# Designing a minibinder against a GYD domain protein

How can a small helical protein grip a surface where alanines and glycines offer little side chain to hold, alongside larger hydrophobic residues and scattered charges? That is the problem posed by this site on the GYD domain-containing protein from *Rubellimicrobium mesophilum*.

Target sequence: MWEDQVMPTFIAQGCWTKDAVQGMTSNPEDRFGPVAELFESLGGRLLHWFMTTGEHDWLIIAEAPSHDVMMAAAAASLAGGGTSDIKTCAAFTAPEAKAIFENAGRVATAFKSPGLR

Starting binder: GLSRDDVSDDEFRRLLDAARERARAKFDPESIEVLRRAFEIAYRAIVAEARRRGEPDPEGLLERFERFLRRALERAARSGDPRSAFYF

A model of the two together, with the target as the first chain:
């Protein structure tokens, strides 16, 4: 696929519908594999899968080729009827975050000295 | 892009139709339509991304997507829950 480029990282959180909980209770299954296969089919890769407490039922961390592909994975899951309330965000690793601040520092150099306009 | 004369798009569409027909033997019509829509969203996304990137191996792309479809339908059939193909 498109493995020669650094793929963006995304974090998604959401909830299961009542029907999904009933289905998973009746036929329990490790969900990492099936979700990983979805992301692989979209040119991405699932990094982590968690069931969570609190407002959301699950959280995943994944790589995807683009925001559009990540949004399509979320939309496919919603259309499939087993999830609700999906929220996604782009995520940056610690080295990526450092590089972002290095670039910001270069853009802001004109404002470092007192008296520069 | 991927399709010089829309041949790749036709092949993807035929794949989706074949998957839909296989699912019809296992699930009710409403569940089959839900599955078809969800598979189509995934299909459209991968085709759009492949066109954006100038995909060099469209046959590999089709094989990966078909493998996902087949395995997802097999899991759904074993569980008796068509939603299991797509929920997280």

Every structure and every effect on binding described here comes from calculation, not from experiment. Each round makes one mutation in the parent sequence, the best binder so far, and only improvements are carried forward.

## Round 1: A45G

Binder A45, in helix 2, only grazes target V69 and A72, so what happens without its methyl group? Predicted binding is greatly reduced, and the binder cannot be placed reliably. Glycine may destabilize the helix, a cost that such light contacts would not reveal.

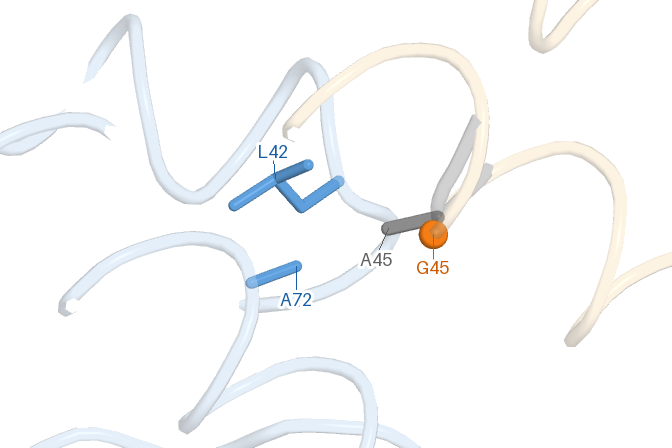
A45G beside target L42 and A72, with the old side chain gray, the new one orange and target residues blue. These views use one predicted model apiece and draw its polar contacts as dashes; the text counts only contacts that most of the models share.

## Round 2: E11D

Does shortening binder E11 matter, given that this helix 1 residue has no consistent target contact? The mutation is disfavored by the calculation. Aspartate makes no lasting contact either, so the interface offers no explanation, though its lower helix propensity may contribute.

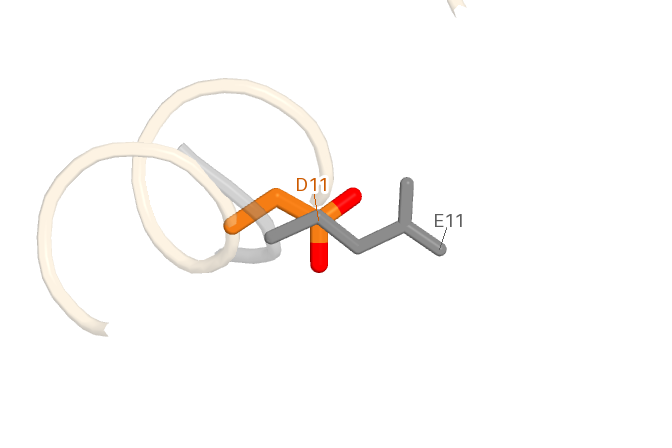
E11D, with no target residue near enough to show.

## Round 3: R64A

Binder R64, in helix 3, brushes target E40 and S41. How does alanine compare? The mutant is a poorer predicted binder. A64 keeps only a faint contact with target S41, while binder A38 loses target A79 and binder F88 gains target A73. Arginine's reach and its charge near the acidic E40 may both be useful.

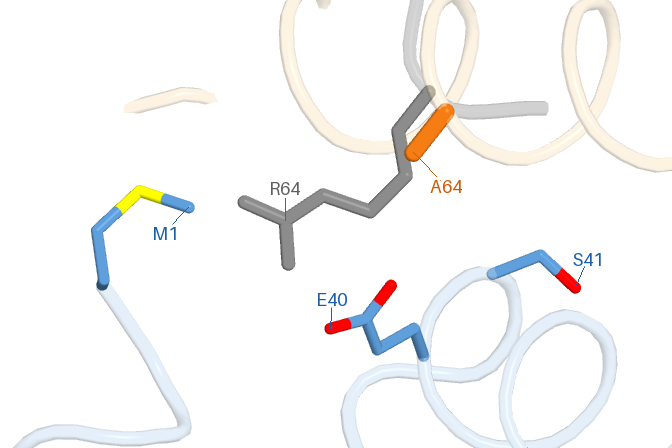
R64A with target M1, E40 and S41.

## Round 4: F68W

What does a larger ring do at binder F68, which rests against target E37, L38 and S41 from helix 3? The predicted effect is strongly negative. No dependable model of the complex emerges, perhaps because the indole is too bulky for a space that suits phenylalanine.

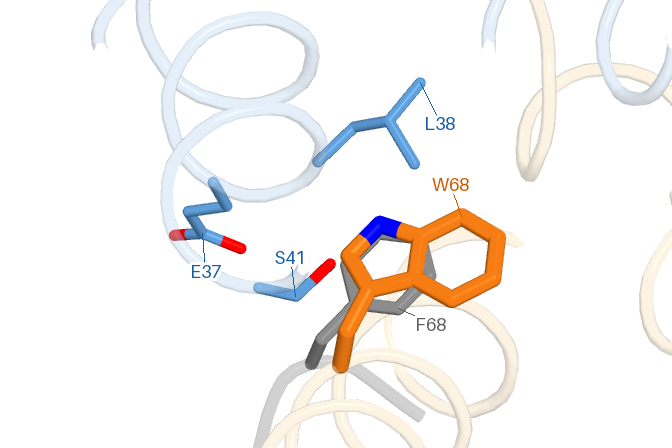
F68W with target E37, L38 and S41.

## Round 5: R53A

Binder R53, in helix 2, lies against target W2. What follows from trimming it to alanine? The mutation is predicted to weaken binding greatly, leaving the bound arrangement uncertain. Arginine can cover an indole with its long chain and positive charge, and losing that cover is a plausible cause.

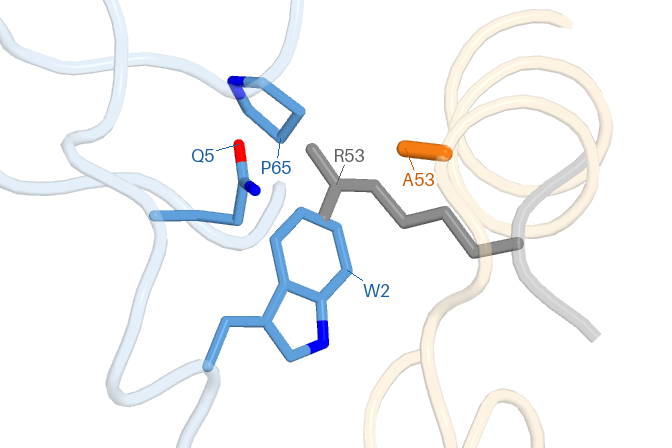
R53A with target W2, Q5 and P65.

## Round 6: R83N

How does a shorter, neutral amide fare in place of binder R83, the helix 4 residue touching target G81? It is heavily disfavored by the calculation. With no trustworthy placement of the binder, the reason is tentative: asparagine may lack the reach or charge suited to this target loop and nearby D19.

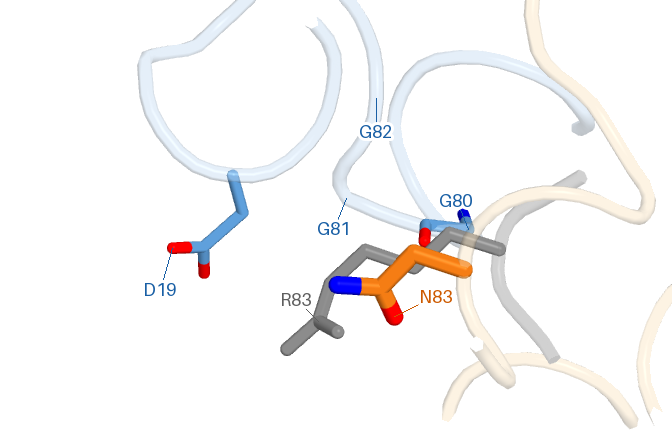
R83N with target D19, G80, G81 and G82.

## Round 7: R83L

What if the same arginine, still against target G81, becomes hydrophobic leucine? Predicted binding is again sharply reduced, and the complex remains unresolved. Neither a polar nor a nonpolar neutral residue substitutes here, suggesting that arginine's length, charge or both matter.

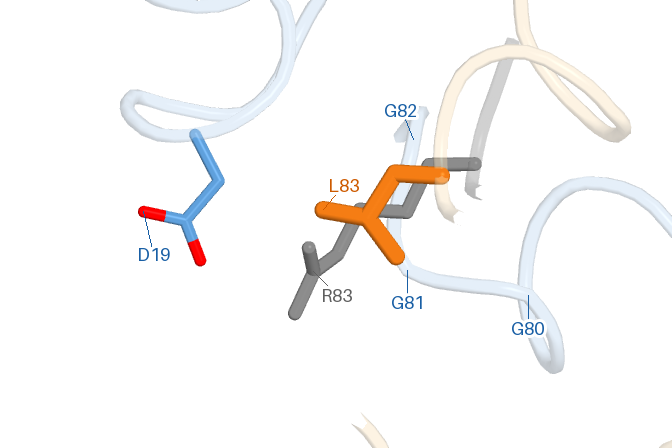
R83L with target D19, G80, G81 and G82.

## Round 8: A42V

Binder A42, in helix 2, only just reaches target L42. What does valine change? Predicted binding is improved, and A42V enters the parent sequence. Valine nestles against target L38 and L42, probably filling spare hydrophobic space. Elsewhere, binder I46 gains target S41, and binder F88 trades a backbone hydrogen bond with target W49 for one with W16.

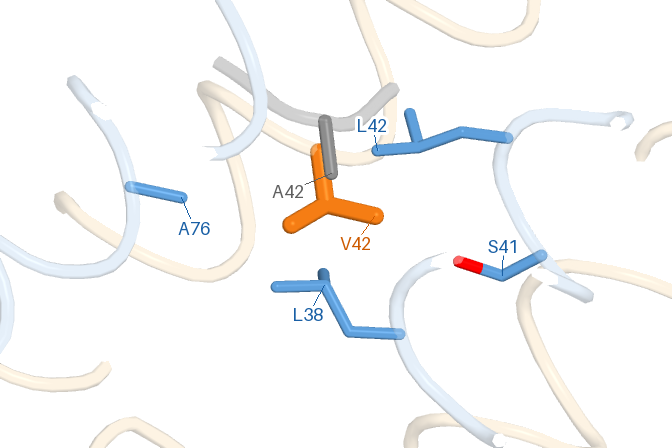
A42V with target L38, S41, L42 and A76.

## Round 9: A45W

Binder A45 now skims target L42 and A72, so how does tryptophan fare there? The result is a much poorer predicted binder. The indole meets target D68 and A72, but binder V42 loses target L38, and binder E49 leaves target P65 and comes close to the like-charged D68. The bulk probably displaces neighboring contacts. Together with A45G, this suggests a need for a small, helix-friendly residue.

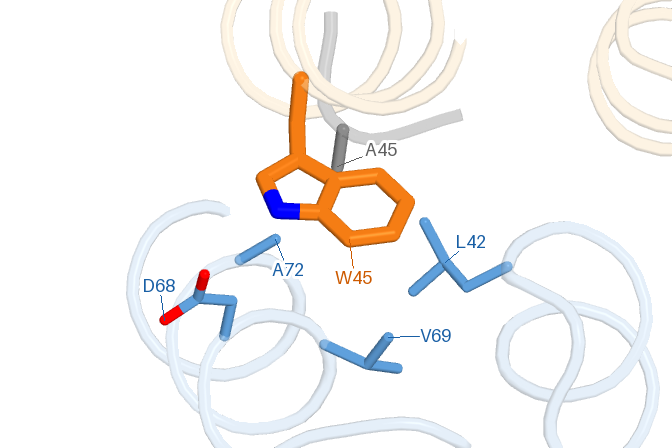
A45W with target L42, D68, V69 and A72.

## Round 10: V34H

What happens when binder V34, which sits against target G80 from helix 2, becomes histidine? The mutation is favored by the calculation and joins A42V in the parent sequence. Histidine hydrogen-bonds to the backbone of target A79, which likely helps because small target side chains leave the main chain accessible. Binder A50 also gains target W2 and binder R83 gains target G81 and G82, although binder V42 loses target L38.

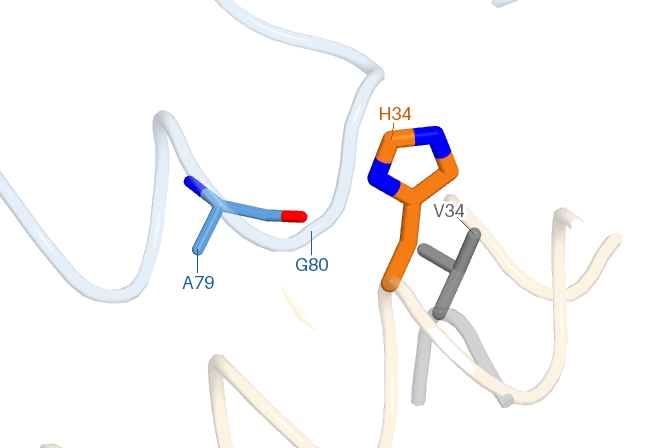
V34H with target A79 and G80.

## Round 11: Y87W

Binder Y87, in the terminal loop, contacts target A20, M24, R31 and G82 and forms a backbone hydrogen bond with R31. How does tryptophan compare? It is predicted to weaken binding substantially. The hydrogen bond survives, and the ring exchanges packing against target R31 for G23. That modest shift hardly explains so large a penalty, though tyrosine's shape or hydroxyl may matter.

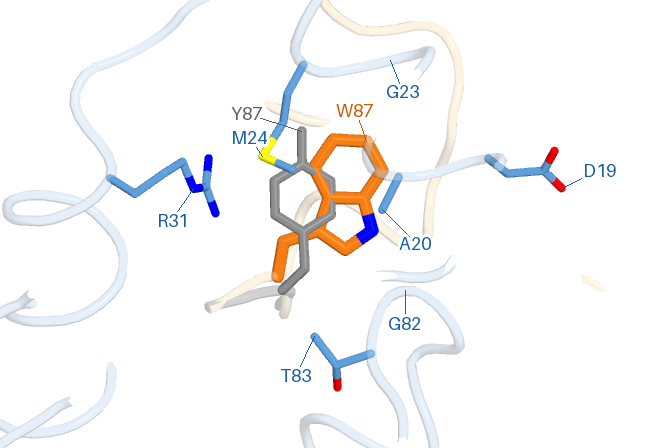
Y87W with target D19, A20, G23, M24, R31, G82 and T83.

## Round 12: H34I

What does isoleucine do in place of binder H34, the hydrogen-bonding partner of target A79? The predicted effect is negative. Like the original valine, it leans on target G80, and its side chain cannot hydrogen-bond, supporting the idea that this bond gives histidine its advantage. Binder A50 and R64 also lose target W2, and binder R83 loses packing with target D19, while binder F86 and F88 add contacts with target S77 and T83, respectively.

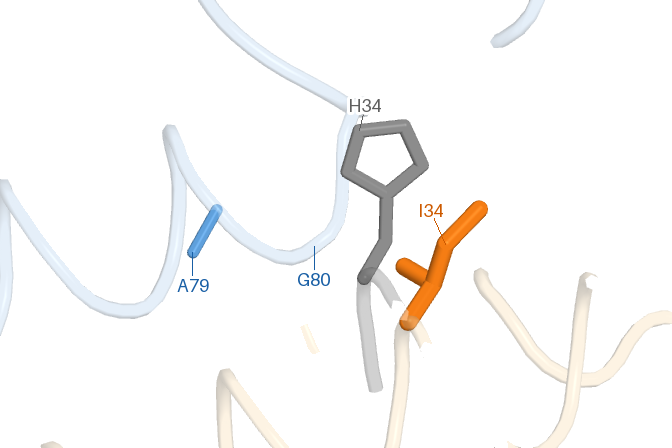
H34I with target A79 and G80.

## Round 13: I46V

Binder I46, in helix 2, presses against target S41. Does removing one carbon make a difference? Predicted binding is reduced. Valine contacts target L42 instead, and binder A50 and R64 both part from target W2. The longer isoleucine may keep the helices seated so that they can reach that tryptophan.

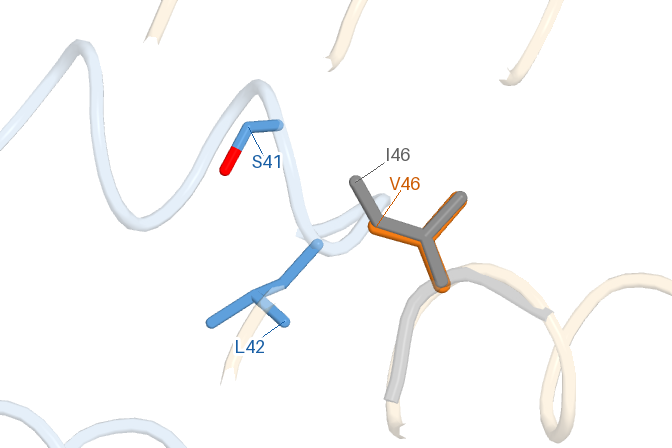
I46V with target S41 and L42.

## Round 14: A38Q

How does glutamine behave at binder A38, where helix 2 meets target A76 and A79? It is strongly disfavored by the calculation. Its contacts shift to target A79 and G80, while binder A50 and R64 lose target W2 and binder R83 loses target G81. A long polar chain probably disrupts the close approach that facing alanines permit.

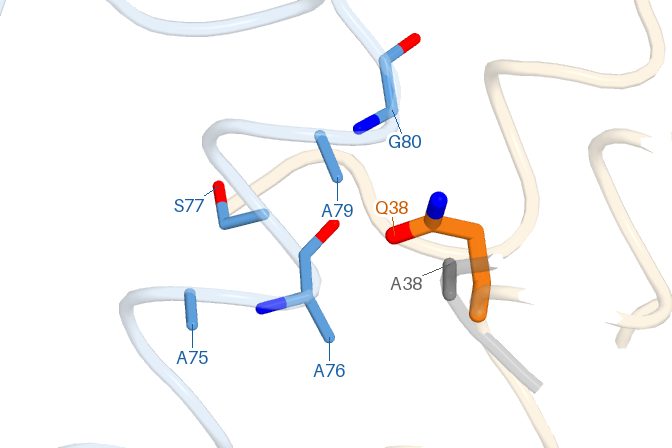
A38Q with target A75, A76, S77, A79 and G80.

## Round 15: Y87M

What if flexible methionine replaces binder Y87 among target A20, M24, R31 and G82? The mutant is a poorer predicted binder, though the penalty is smaller than with tryptophan. Methionine retains the backbone hydrogen bond to target R31 and swaps target G82 for W16, while binder A50 loses target W2. A flexible chain may adapt better than an indole without reproducing tyrosine's fit.

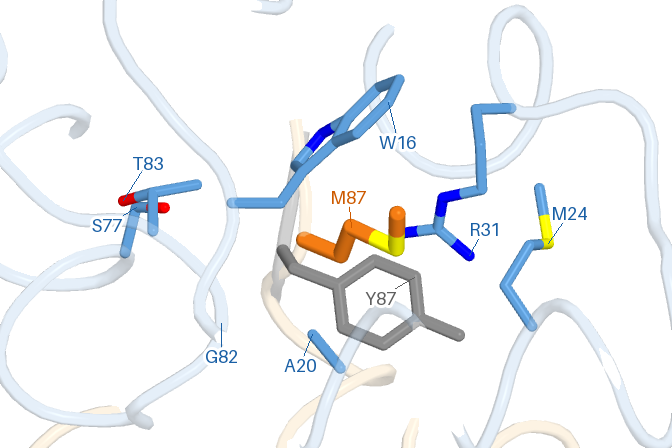
Y87M with target W16, A20, M24, R31, S77, G82 and T83.

## Round 16: R75N

Binder R75, in helix 3, lies along target E29 and P34 and forms a salt bridge with E37. What is the effect of asparagine? Predicted binding is greatly reduced, and no clear bound geometry results. The short, neutral amide cannot make the salt bridge and suits helices less well, and either could explain the loss.

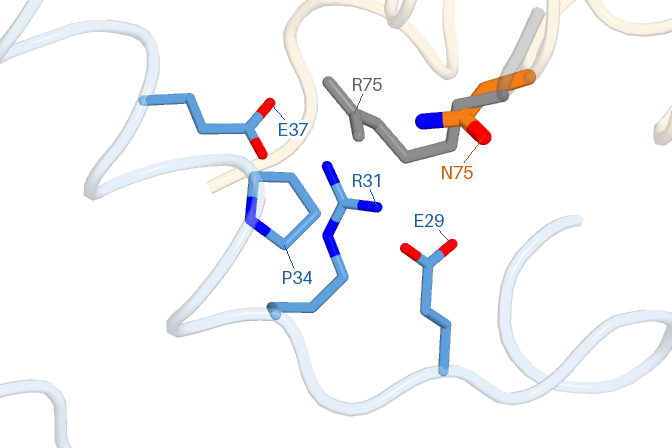
R75N with target E29, R31, P34 and E37.

## The resulting design

The best design carries A42V/V34H and is a far better predicted binder than the starting sequence, with a confidently modelled interface.

Final binder: GLSRDDVSDDEFRRLLDAARERARAKFDPESIEHLRRAFEIVYRAIVAEARRRGEPDPEGLLERFERFLRRALERAARSGDPRSAFYF

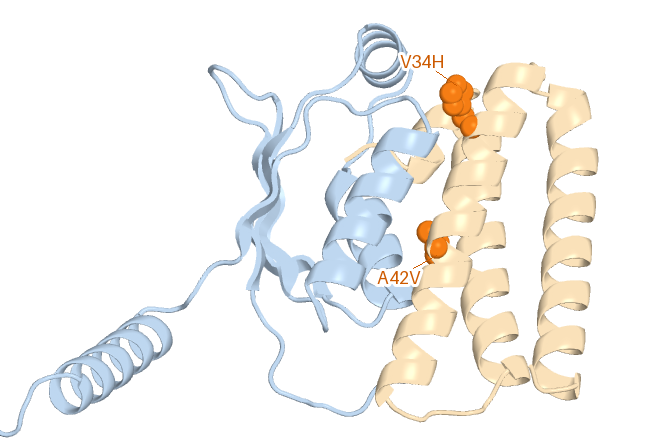
The final complex, with the target pale blue, the binder pale orange and the side chains changed by A42V/V34H as orange spheres.

## What this target wants from a binder

The predictions favor careful matching of size along binder helix 2: alanine at 38 and 45, where the target's alanine-rich helix comes close, valine at 42 and isoleucine at 46. At 34 they prefer histidine, which can hydrogen-bond to the target backbone, over valine or isoleucine.

Among the binder's aromatics, they favor phenylalanine at 68 and tyrosine at 87. Binder F88, set among target V35, L38, F39, W58 and I60, looks like a hydrophobic anchor, supported by binder I41 and F86, although these positions are untested.

The predictions also favor binder arginines at 53 against target W2, at 64 near W2 and E40, at 75 beside E37, and at 83, which forms a salt bridge with target D19 in the final model. They argue against replacing these with shorter neutral residues, and against tryptophan at binder positions 45, 68 or 87, methionine at 87, glutamine at 38, glycine at 45 and aspartate at 11.